Designing a minibinder against a Bacillaceae SMI1/KNR4 family protein

The target was an SMI1/KNR4 family protein from Bacillaceae: MNIEFEYSFKPISIQDINAFENKYKCSLPQDYKQFLLVNNGGKTNKRRKFKTSDETKEGNIISSIMLFFPLIDNDGVDLEKKYQQYNLGKIIPKNFFPIGEDPRSNLICMSLDGSDKGSIYHCEMDYFDYLKEGCELEQQHIRLIATSFSKFLNSLYEPHS

The starting minibinder was: MKKEKKKIYKKEDKRVKKNKIYKKLEKELKKINPKGKVEQYLTEDGDMVAYALIREVGGEKWAKTIYVDLEEVNNKDVRKRVLKIARLFVKIVK

In silico complex, binder last:
């Protein structure tokens, strides 16, 4: 899939990725690492859509990728800040790792551990009160998009194609 | 070869500048994020207004961008959702 980016953040190195993995004791999938080295996050030149696994009478639930989070960014939108906010803040499942957002500020997350490692999910944040103590994102709001990051990228399509 | 990030903005757009609802929403967001900044801009596709909430805590910048579809801004529930997201950001980042 040849997806053009409108912009990407300042390029990073493999050493930056290794430092992140060492700091958080995590292992990012190789296809995602290669994406980060080519495009340190950013926005596609057209807002691309994806289908989720959940189906309605009108078809599969669809969303779009508004922003891929960069590994490092001085303006505060990077993977570390999102991980600290959502994962360490216990708002999303502990094996989930935010990699991007949709236009309604829902999350696109990657599983980094367990039987679904590498899978990409849409996490619909609108339907539960995660500001309320003890609330957790429910499974009905976690929708599979793809079983790997590469498959996720390949599933993206233009709005009018 | 690749360009570094540039702030995504469009020259002033009459639909955003003249729209009282966008101005009111920006003011409400500034009340929610008084210790930080709120930047309002039209996305490059021209179909959404973005609100970037920026905080600096402990020498680190934290940011959240909230997008509002130009066709949906008059919907009261959409505006409530925007404010809810903003309050969450401020509470979580502290």
């Amino acid at each position: 899939m040849n997806i053009e980016f409108e912009y990407s953040f300042k390029p990073i190195s493999i050493q930056d990725i290794n430092a992140f993995e060492n700091k958080y004791k995590c292992s990012l999938p190789q296809d995602y690492k290669q994406f980060l080295l080519v495009n340190n996050g950013g926005k596609t030149n057209k807002r691309r859509k994806f289908k989720t696994s959940d189906e309605t009478k009108e078809g599969n639930i669809i969303s779009s990728i508004m922003l891929f989070f960069p590994l490092i960014d001085n303006d505060g939108v990077d993977l570390e800040k999102k991980y600290q906010q959502y994962n360490l803040g216990k708002i999303i499942p502990k094996n989930f790792f935010p990699i991007g957002e949709d236009p309604r500020s829902n999350l696109i997350c990657m599983s980094l551990d367990g039987s679904d490692k590498g899978s990409i999910y849409h996490c619909e944040m609108d339907y539960f009160d995660y500001l309320k103590e003890g609330c957790e994102l429910e499974q009905q709001h976690i929708r599979l998009i793809a079983t790997s990051f590469s498959k996720f990228l390949n599933s993206l399509y233009e709005p009018h194609s | 070869m690749k360009k570094e990030k540039k702030k995504i903005y469009k020259k002033e757009d009459k639909r955003v500048k003249k729209n009282k609802i966008y101005k009111k929403l920006e003011k409400e967001l500034k009340k929610i994020n008084p210790k930080g900044k709120v930047e309002q801009y039209l996305t490059e596709d021209g179909d959404m207004v973005a609100y970037a909430l920026i905080r600096e805590v402990g020498g680190e910048k934290w940011a959240k961008t909230i997008y509002v579809d130009l066709e949906e801004v008059n919907n009261k529930d959409v505006r409530k959702r925007v404010l809810k997201i903003a309050r969450l950001f401020v509470k979580i980042v502290k």

All structures and effects on binding described here are computed predictions, and they may be mistaken.

1. W62F was predicted to be damaging, so the starting design remained the reference. Trp62, on the binder's third strand, had rested against the target's Lys81 and Gln84. Phenylalanine offers a smaller aromatic surface, but the mutant could not be placed reliably on the target, which left the cause unclear.

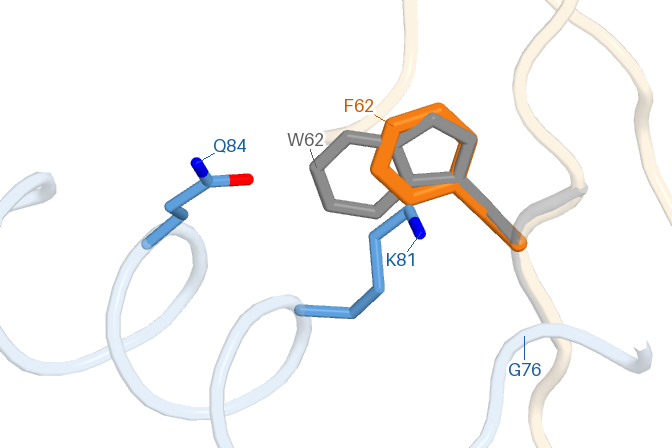
W62F overlaid on the earlier pose near Gly76, Lys81 and Gln84, with the old side chain gray, the new one orange and target residues blue. Here and below, any dashes link polar atoms that lie close in one sampled model; the text follows the consensus of the predictions, so the two can differ.

2. The pair A63Q/Y67V was predicted to be damaging and was dropped. On the third strand, the backbone of Ala63 had hydrogen-bonded to the target's Gly76 and Lys82, while Tyr67 lay against its Met66 and Pro103. The mutant had no trustworthy pose. Glutamine may have crowded a close backbone approach, or valine may have been too short to replace the ring.

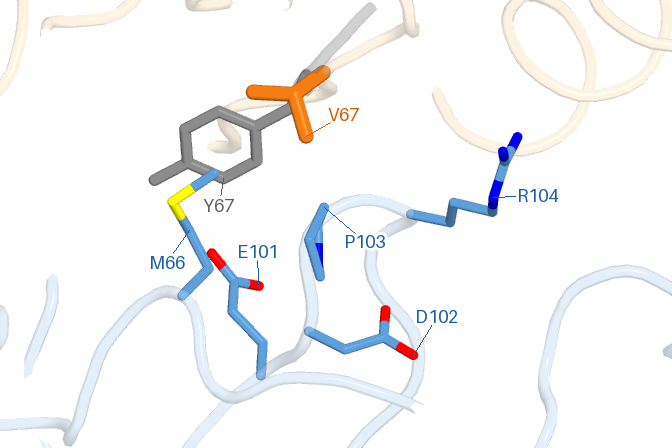
Y67V beside the target's Met66, Glu101 and Pro103.

3. For I92F, the predicted effect was damaging. Ile92, in the binder's fourth helix, had made contact with the target's Gln85 and Ile91. The mutant's position on the target was uncertain, but perhaps a rigid ring fitted this patch less well than a branched aliphatic chain. Isoleucine stayed.

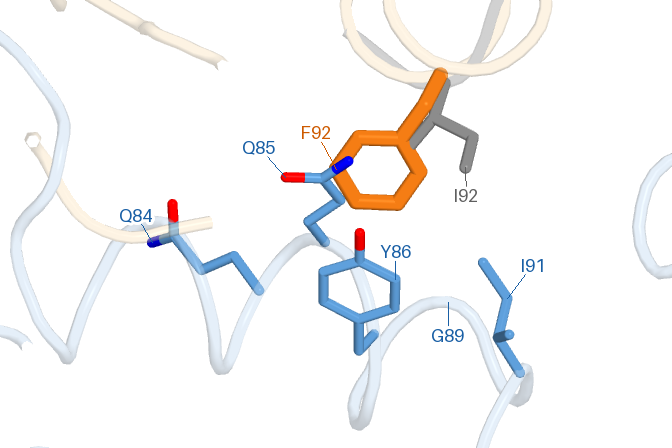
I92F overlaid on the earlier pose near the target's Gln85, Tyr86 and Ile91.

4. K2R was predicted to be tolerated, with no real change, and was not kept. Lys2, at the binder's N-terminal end, had no consistent partner, whereas arginine reached the target's Val38 and hydrogen-bonded to its backbone. Losses elsewhere, including the salt bridge from binder Asp45 to target Lys43, may have offset that gain.

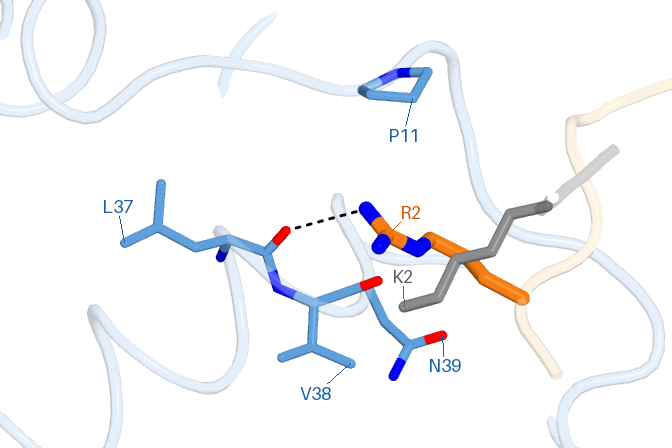
K2R near the target's Leu37, Val38 and Asn39.

5. Together, K5I/E60K were predicted to be damaging and were set aside. Lys5, in the first helix, had touched the target's Tyr7 and Phe9 and formed a salt bridge with its Asp75. Glu60, on the third strand, had paired with target Lys81. Isoleucine removed one charge, and lysine reversed the other, inviting repulsion. No dependable pose emerged, and either mutation could have been responsible.

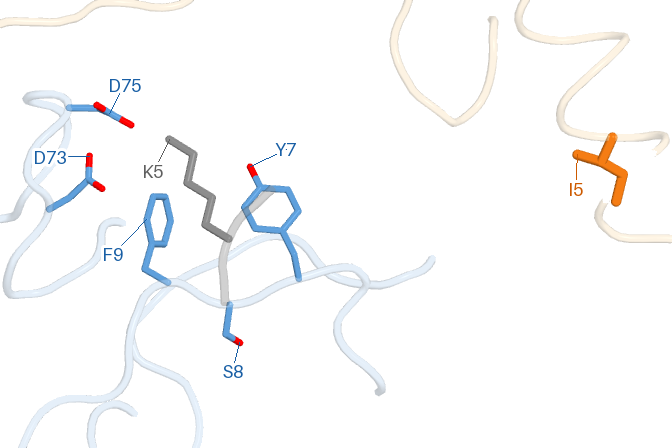
K5I overlaid on the earlier pose near the target's Tyr7, Phe9 and Asp75.

6. The mutant D45N/K64Y was predicted to be damaging, and the reference stood. Asp45, in a binder loop, had formed a salt bridge with target Lys43, though it also sat near the like-charged Glu6. Lys64, on the third strand, had bonded to the target's Tyr86 and Glu101. With no convincing pose, the loop's lost charge and the strand's bulky new ring both remained possible causes.

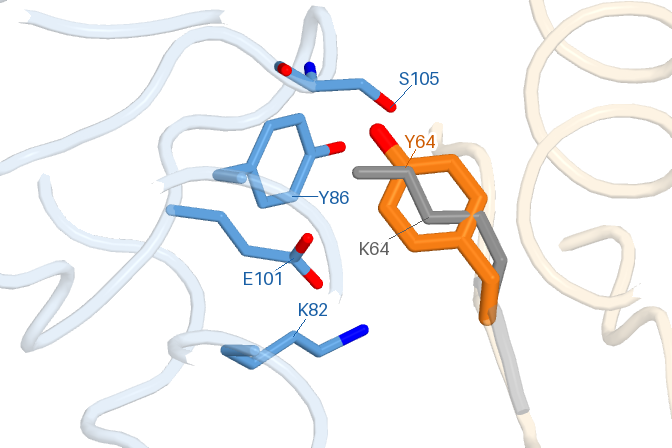
K64Y overlaid on the earlier pose near the target's Lys82, Tyr86 and Glu101.

7. E60R/K61R was predicted to be a damaging combination and was discarded. These third-strand neighbors had faced opposite charges, Glu60 meeting target Lys81 and Lys61 meeting target Asp75. The mutant could not be positioned with confidence. As in mutant 5, position 60 had turned positive beside a lysine, which suggested repulsion, although neither mutant isolated that change.

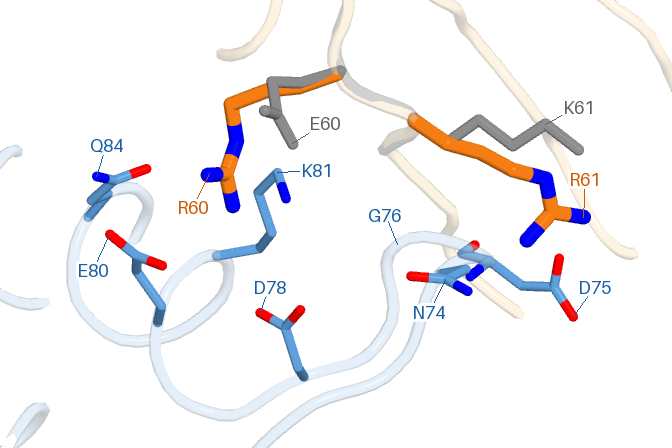
E60R/K61R overlaid on the earlier pose near the target's Asp75, Glu80 and Lys81.

8. I85R was predicted to be advantageous, and this mutant became the reference. In the fourth helix, Ile85 had simply leaned on the target's Ser105. Arginine kept that contact, lay against Met125, hydrogen-bonded to Asn106 and the backbones of Arg104 and Met125, and formed a salt bridge with Asp126. Its long, positively charged side chain apparently satisfied polar target groups that isoleucine could not.

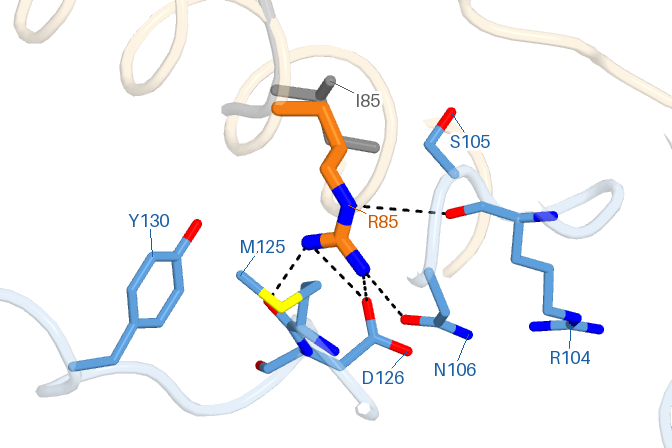
I85R among the target's Arg104, Ser105, Asn106, Met125 and Asp126.

9. On this reference, W62F was predicted to be advantageous and was carried forward. Phenylalanine touched the same target residues as tryptophan had here: Lys81, Gln84 and Gln85. Elsewhere, binder Glu44 and Asp45 no longer sat close to the target's acidic Glu6, and binder Lys64 traded its salt bridge with Glu101 for a hydrogen bond to the Ser105 backbone. The same mutation had been unfavorable in mutant 1, so Arg85 may have anchored the binder enough for a smaller ring to settle in.

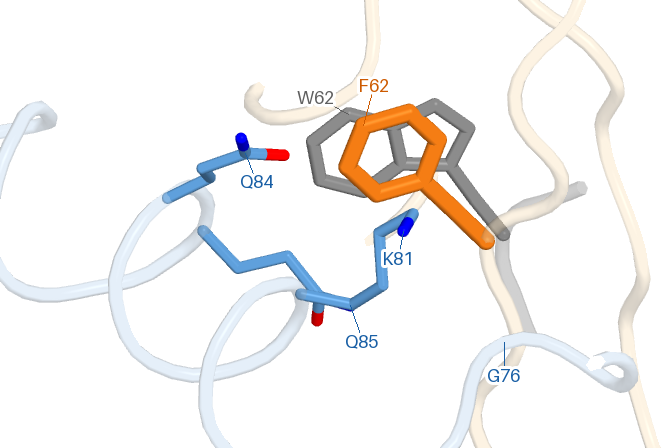
W62F against the target's Lys81, Gln84 and Gln85.

10. E4D/D45W was predicted to be severely damaging and was rejected. In the first helix, Glu4 had touched target Pro11, but the shorter aspartate found no lasting partner. In the loop, Asp45 had formed salt bridges with the target's Lys43 and Arg47, whereas tryptophan merely lay against those residues and Lys46. The binder also adopted a different pose. Losing the acid at this basic patch was a plausible cause, though E4D may have contributed.

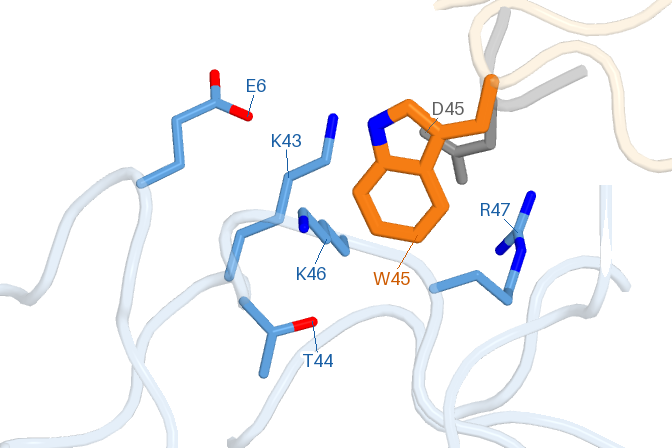
D45W near the target's Lys43, Lys46 and Arg47, with the old binder overlaid on the new pose.

11. The double mutation K64S/I66L was predicted to be strongly advantageous, giving a new reference. On the third strand, Lys64 had hydrogen-bonded to the target's Tyr86 and Ser105 backbone, while serine only grazed Lys82. Position 66 just brushed target Ser105 both before and after, and binder Arg85 lost its bond to Asn106. These contacts did not explain the gain. Removing a lysine near target Lys82 may have helped, or leucine may have suited the binder's own fold.

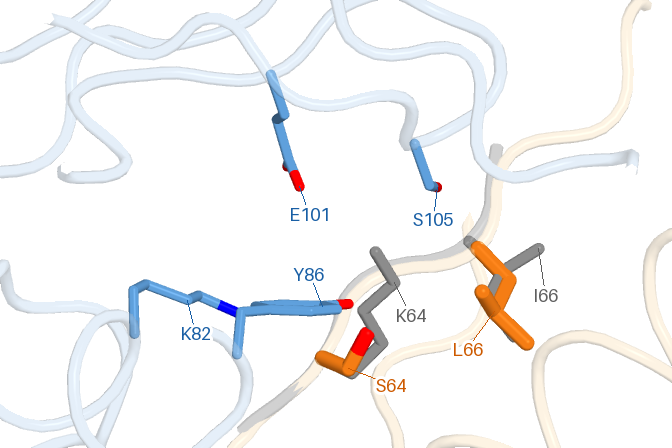
K64S/I66L near the target's Lys82, Tyr86, Glu101 and Ser105.

12. A63H/I92Y was predicted to be damaging and was not adopted. On the third strand, histidine preserved alanine's backbone bonds, adding a hydrogen bond to the target's Asp75 backbone and a contact with Val77. In the fourth helix, tyrosine kept target Ile91 but exchanged Gln85 and Tyr86 for Gly89. That helix also lost the contacts of its Lys84 and Arg87 with the target's Asp126 and Tyr130. A ring at position 92 may have unsettled the helix, consistent with mutant 3, but histidine could not be ruled out.

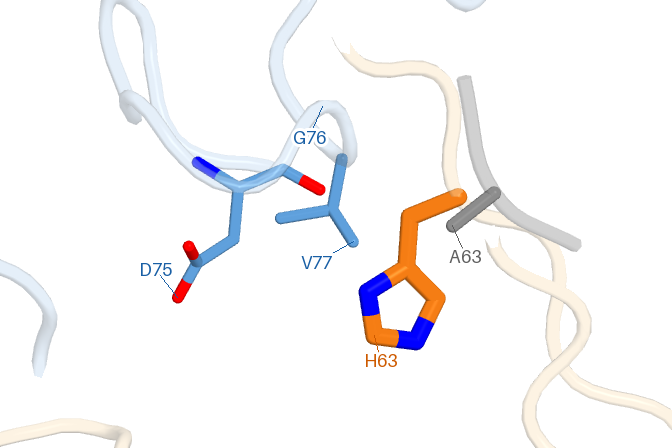
A63H beside the target's Asp75, Gly76 and Val77.

13. By itself, K61R was predicted to be tolerated, and the reference was unchanged. On the third strand, Lys61 had formed a salt bridge with target Asp75, while arginine stayed in contact without it. The bridge therefore seemed dispensable. This also pointed toward E60R as the trouble in mutant 7, although the background had since changed.

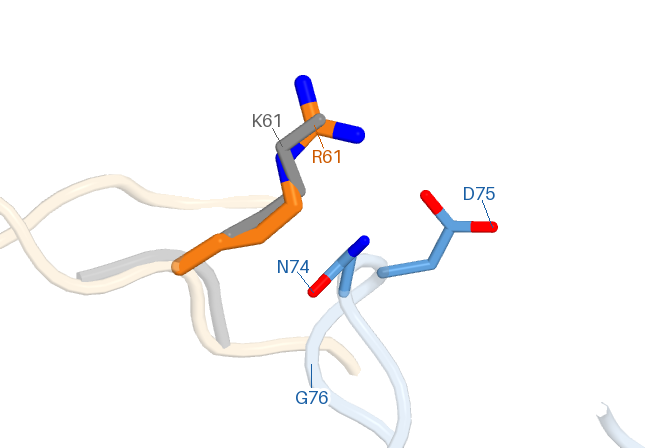
K61R near the target's Asn74, Asp75 and Gly76.

14. The third-strand pair E60N/S64I was predicted to be tolerated, with no clear gain, and was left out. Asparagine still lay against target Lys81 but lacked glutamate's salt bridge. Isoleucine, much like serine, only skimmed the target, at Lys82 and Tyr86. Unless the two effects cancelled, position 60 could do without its negative charge, and position 64 did not depend on serine's hydroxyl.

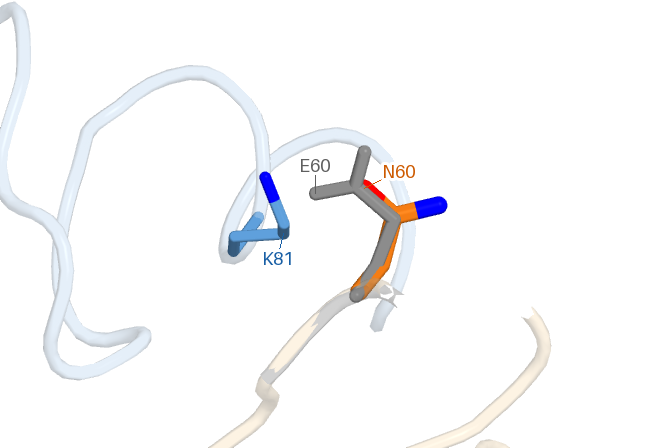
E60N beside the target's Lys81.

15. With K61F, the prediction was a tolerated, essentially neutral change, so lysine stayed. Phenylalanine gave up the salt bridge to target Asp75 and made only glancing contacts there and at Asn74, Gly76 and Lys81. Since lysine, arginine and phenylalanine fared alike, this strand position probably contributed little to predicted binding.

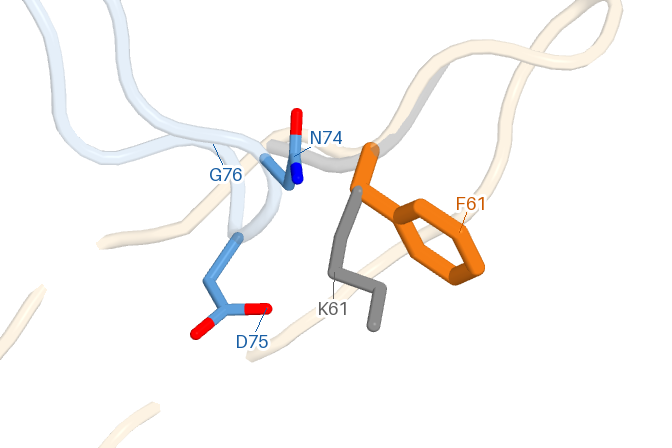
K61F near the target's Asn74, Asp75 and Gly76.

16. The loop mutations E44L/D45E were predicted to be advantageous and were kept. Glu44 had scarcely reached the target's Glu6, Tyr7 and Lys43, whereas leucine nestled against Glu6 and Lys43. Glu45 retained aspartate's salt bridges to the target's Lys43 and Arg47 and also lay along Arg47. The first helix lost its backbone bonds to target Ser8, while its Ile8 gained contacts with Tyr7 and Phe9. Removing an acid near Glu6 and lengthening the one facing the basic patch could each have helped.

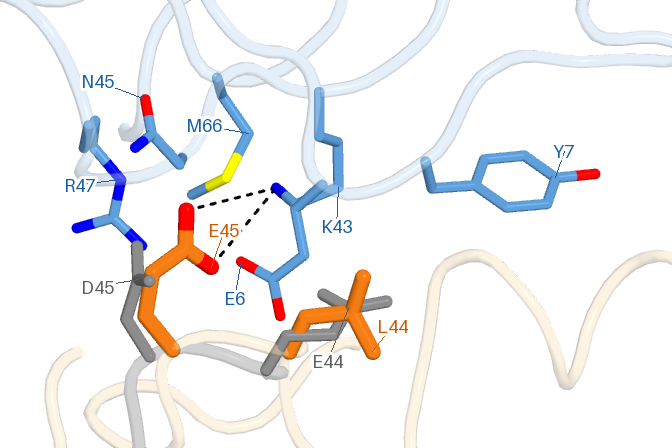
E44L/D45E near the target's Glu6, Lys43 and Arg47.

Mutant 16 was the best design overall, carrying E44L/D45E/W62F/K64S/I66L/I85R. It was predicted to be far better than the starting design, and its interface was modelled with confidence.

Its sequence was: MKKEKKKIYKKEDKRVKKNKIYKKLEKELKKINPKGKVEQYLTLEGDMVAYALIREVGGEKFASTLYVDLEEVNNKDVRKRVLKRARLFVKIVK

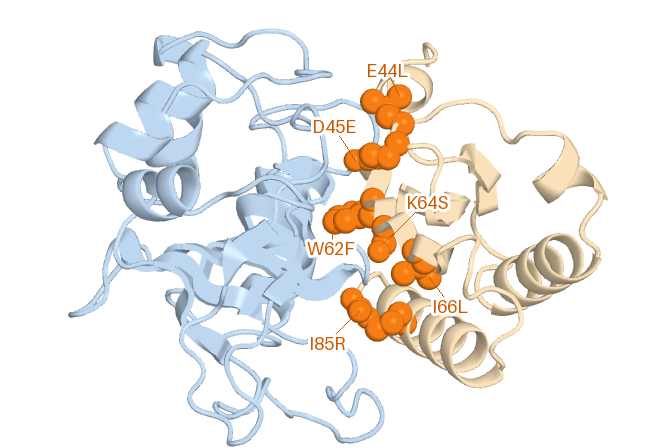
The final complex, with the target pale blue, the binder pale orange and the side chains that differ from the start as orange spheres.

For this target, the predictions favored an arginine at binder position 85, reaching target Asp126 and the backbone around Arg104 and Ser105. They also favored an acid at binder position 45, facing target Lys43 and Arg47, with leucine beside it at 44. Along the binder's third strand, they preferred phenylalanine at 62 once Arg85 was present, and serine at 64 together with leucine at 66. Isoleucine also appeared acceptable at 64, while position 61 accepted varied side chains.

The best model also retained binder Ala63, with its backbone bonds to target Gly76 and Lys82, and binder Tyr67 against target Met66 and Pro103. In the fourth helix, Leu88 met the target's Phe128 and Tyr130, and Ile92 met its Gln85, Tyr86 and Ile91.

The predictions argued most directly against an aromatic ring at binder position 92. Judging only from paired mutations, they also discouraged a positive charge at 60, loss of the acid at 45, larger side chains at 63, tyrosine at 64, isoleucine at 5 and valine at 67.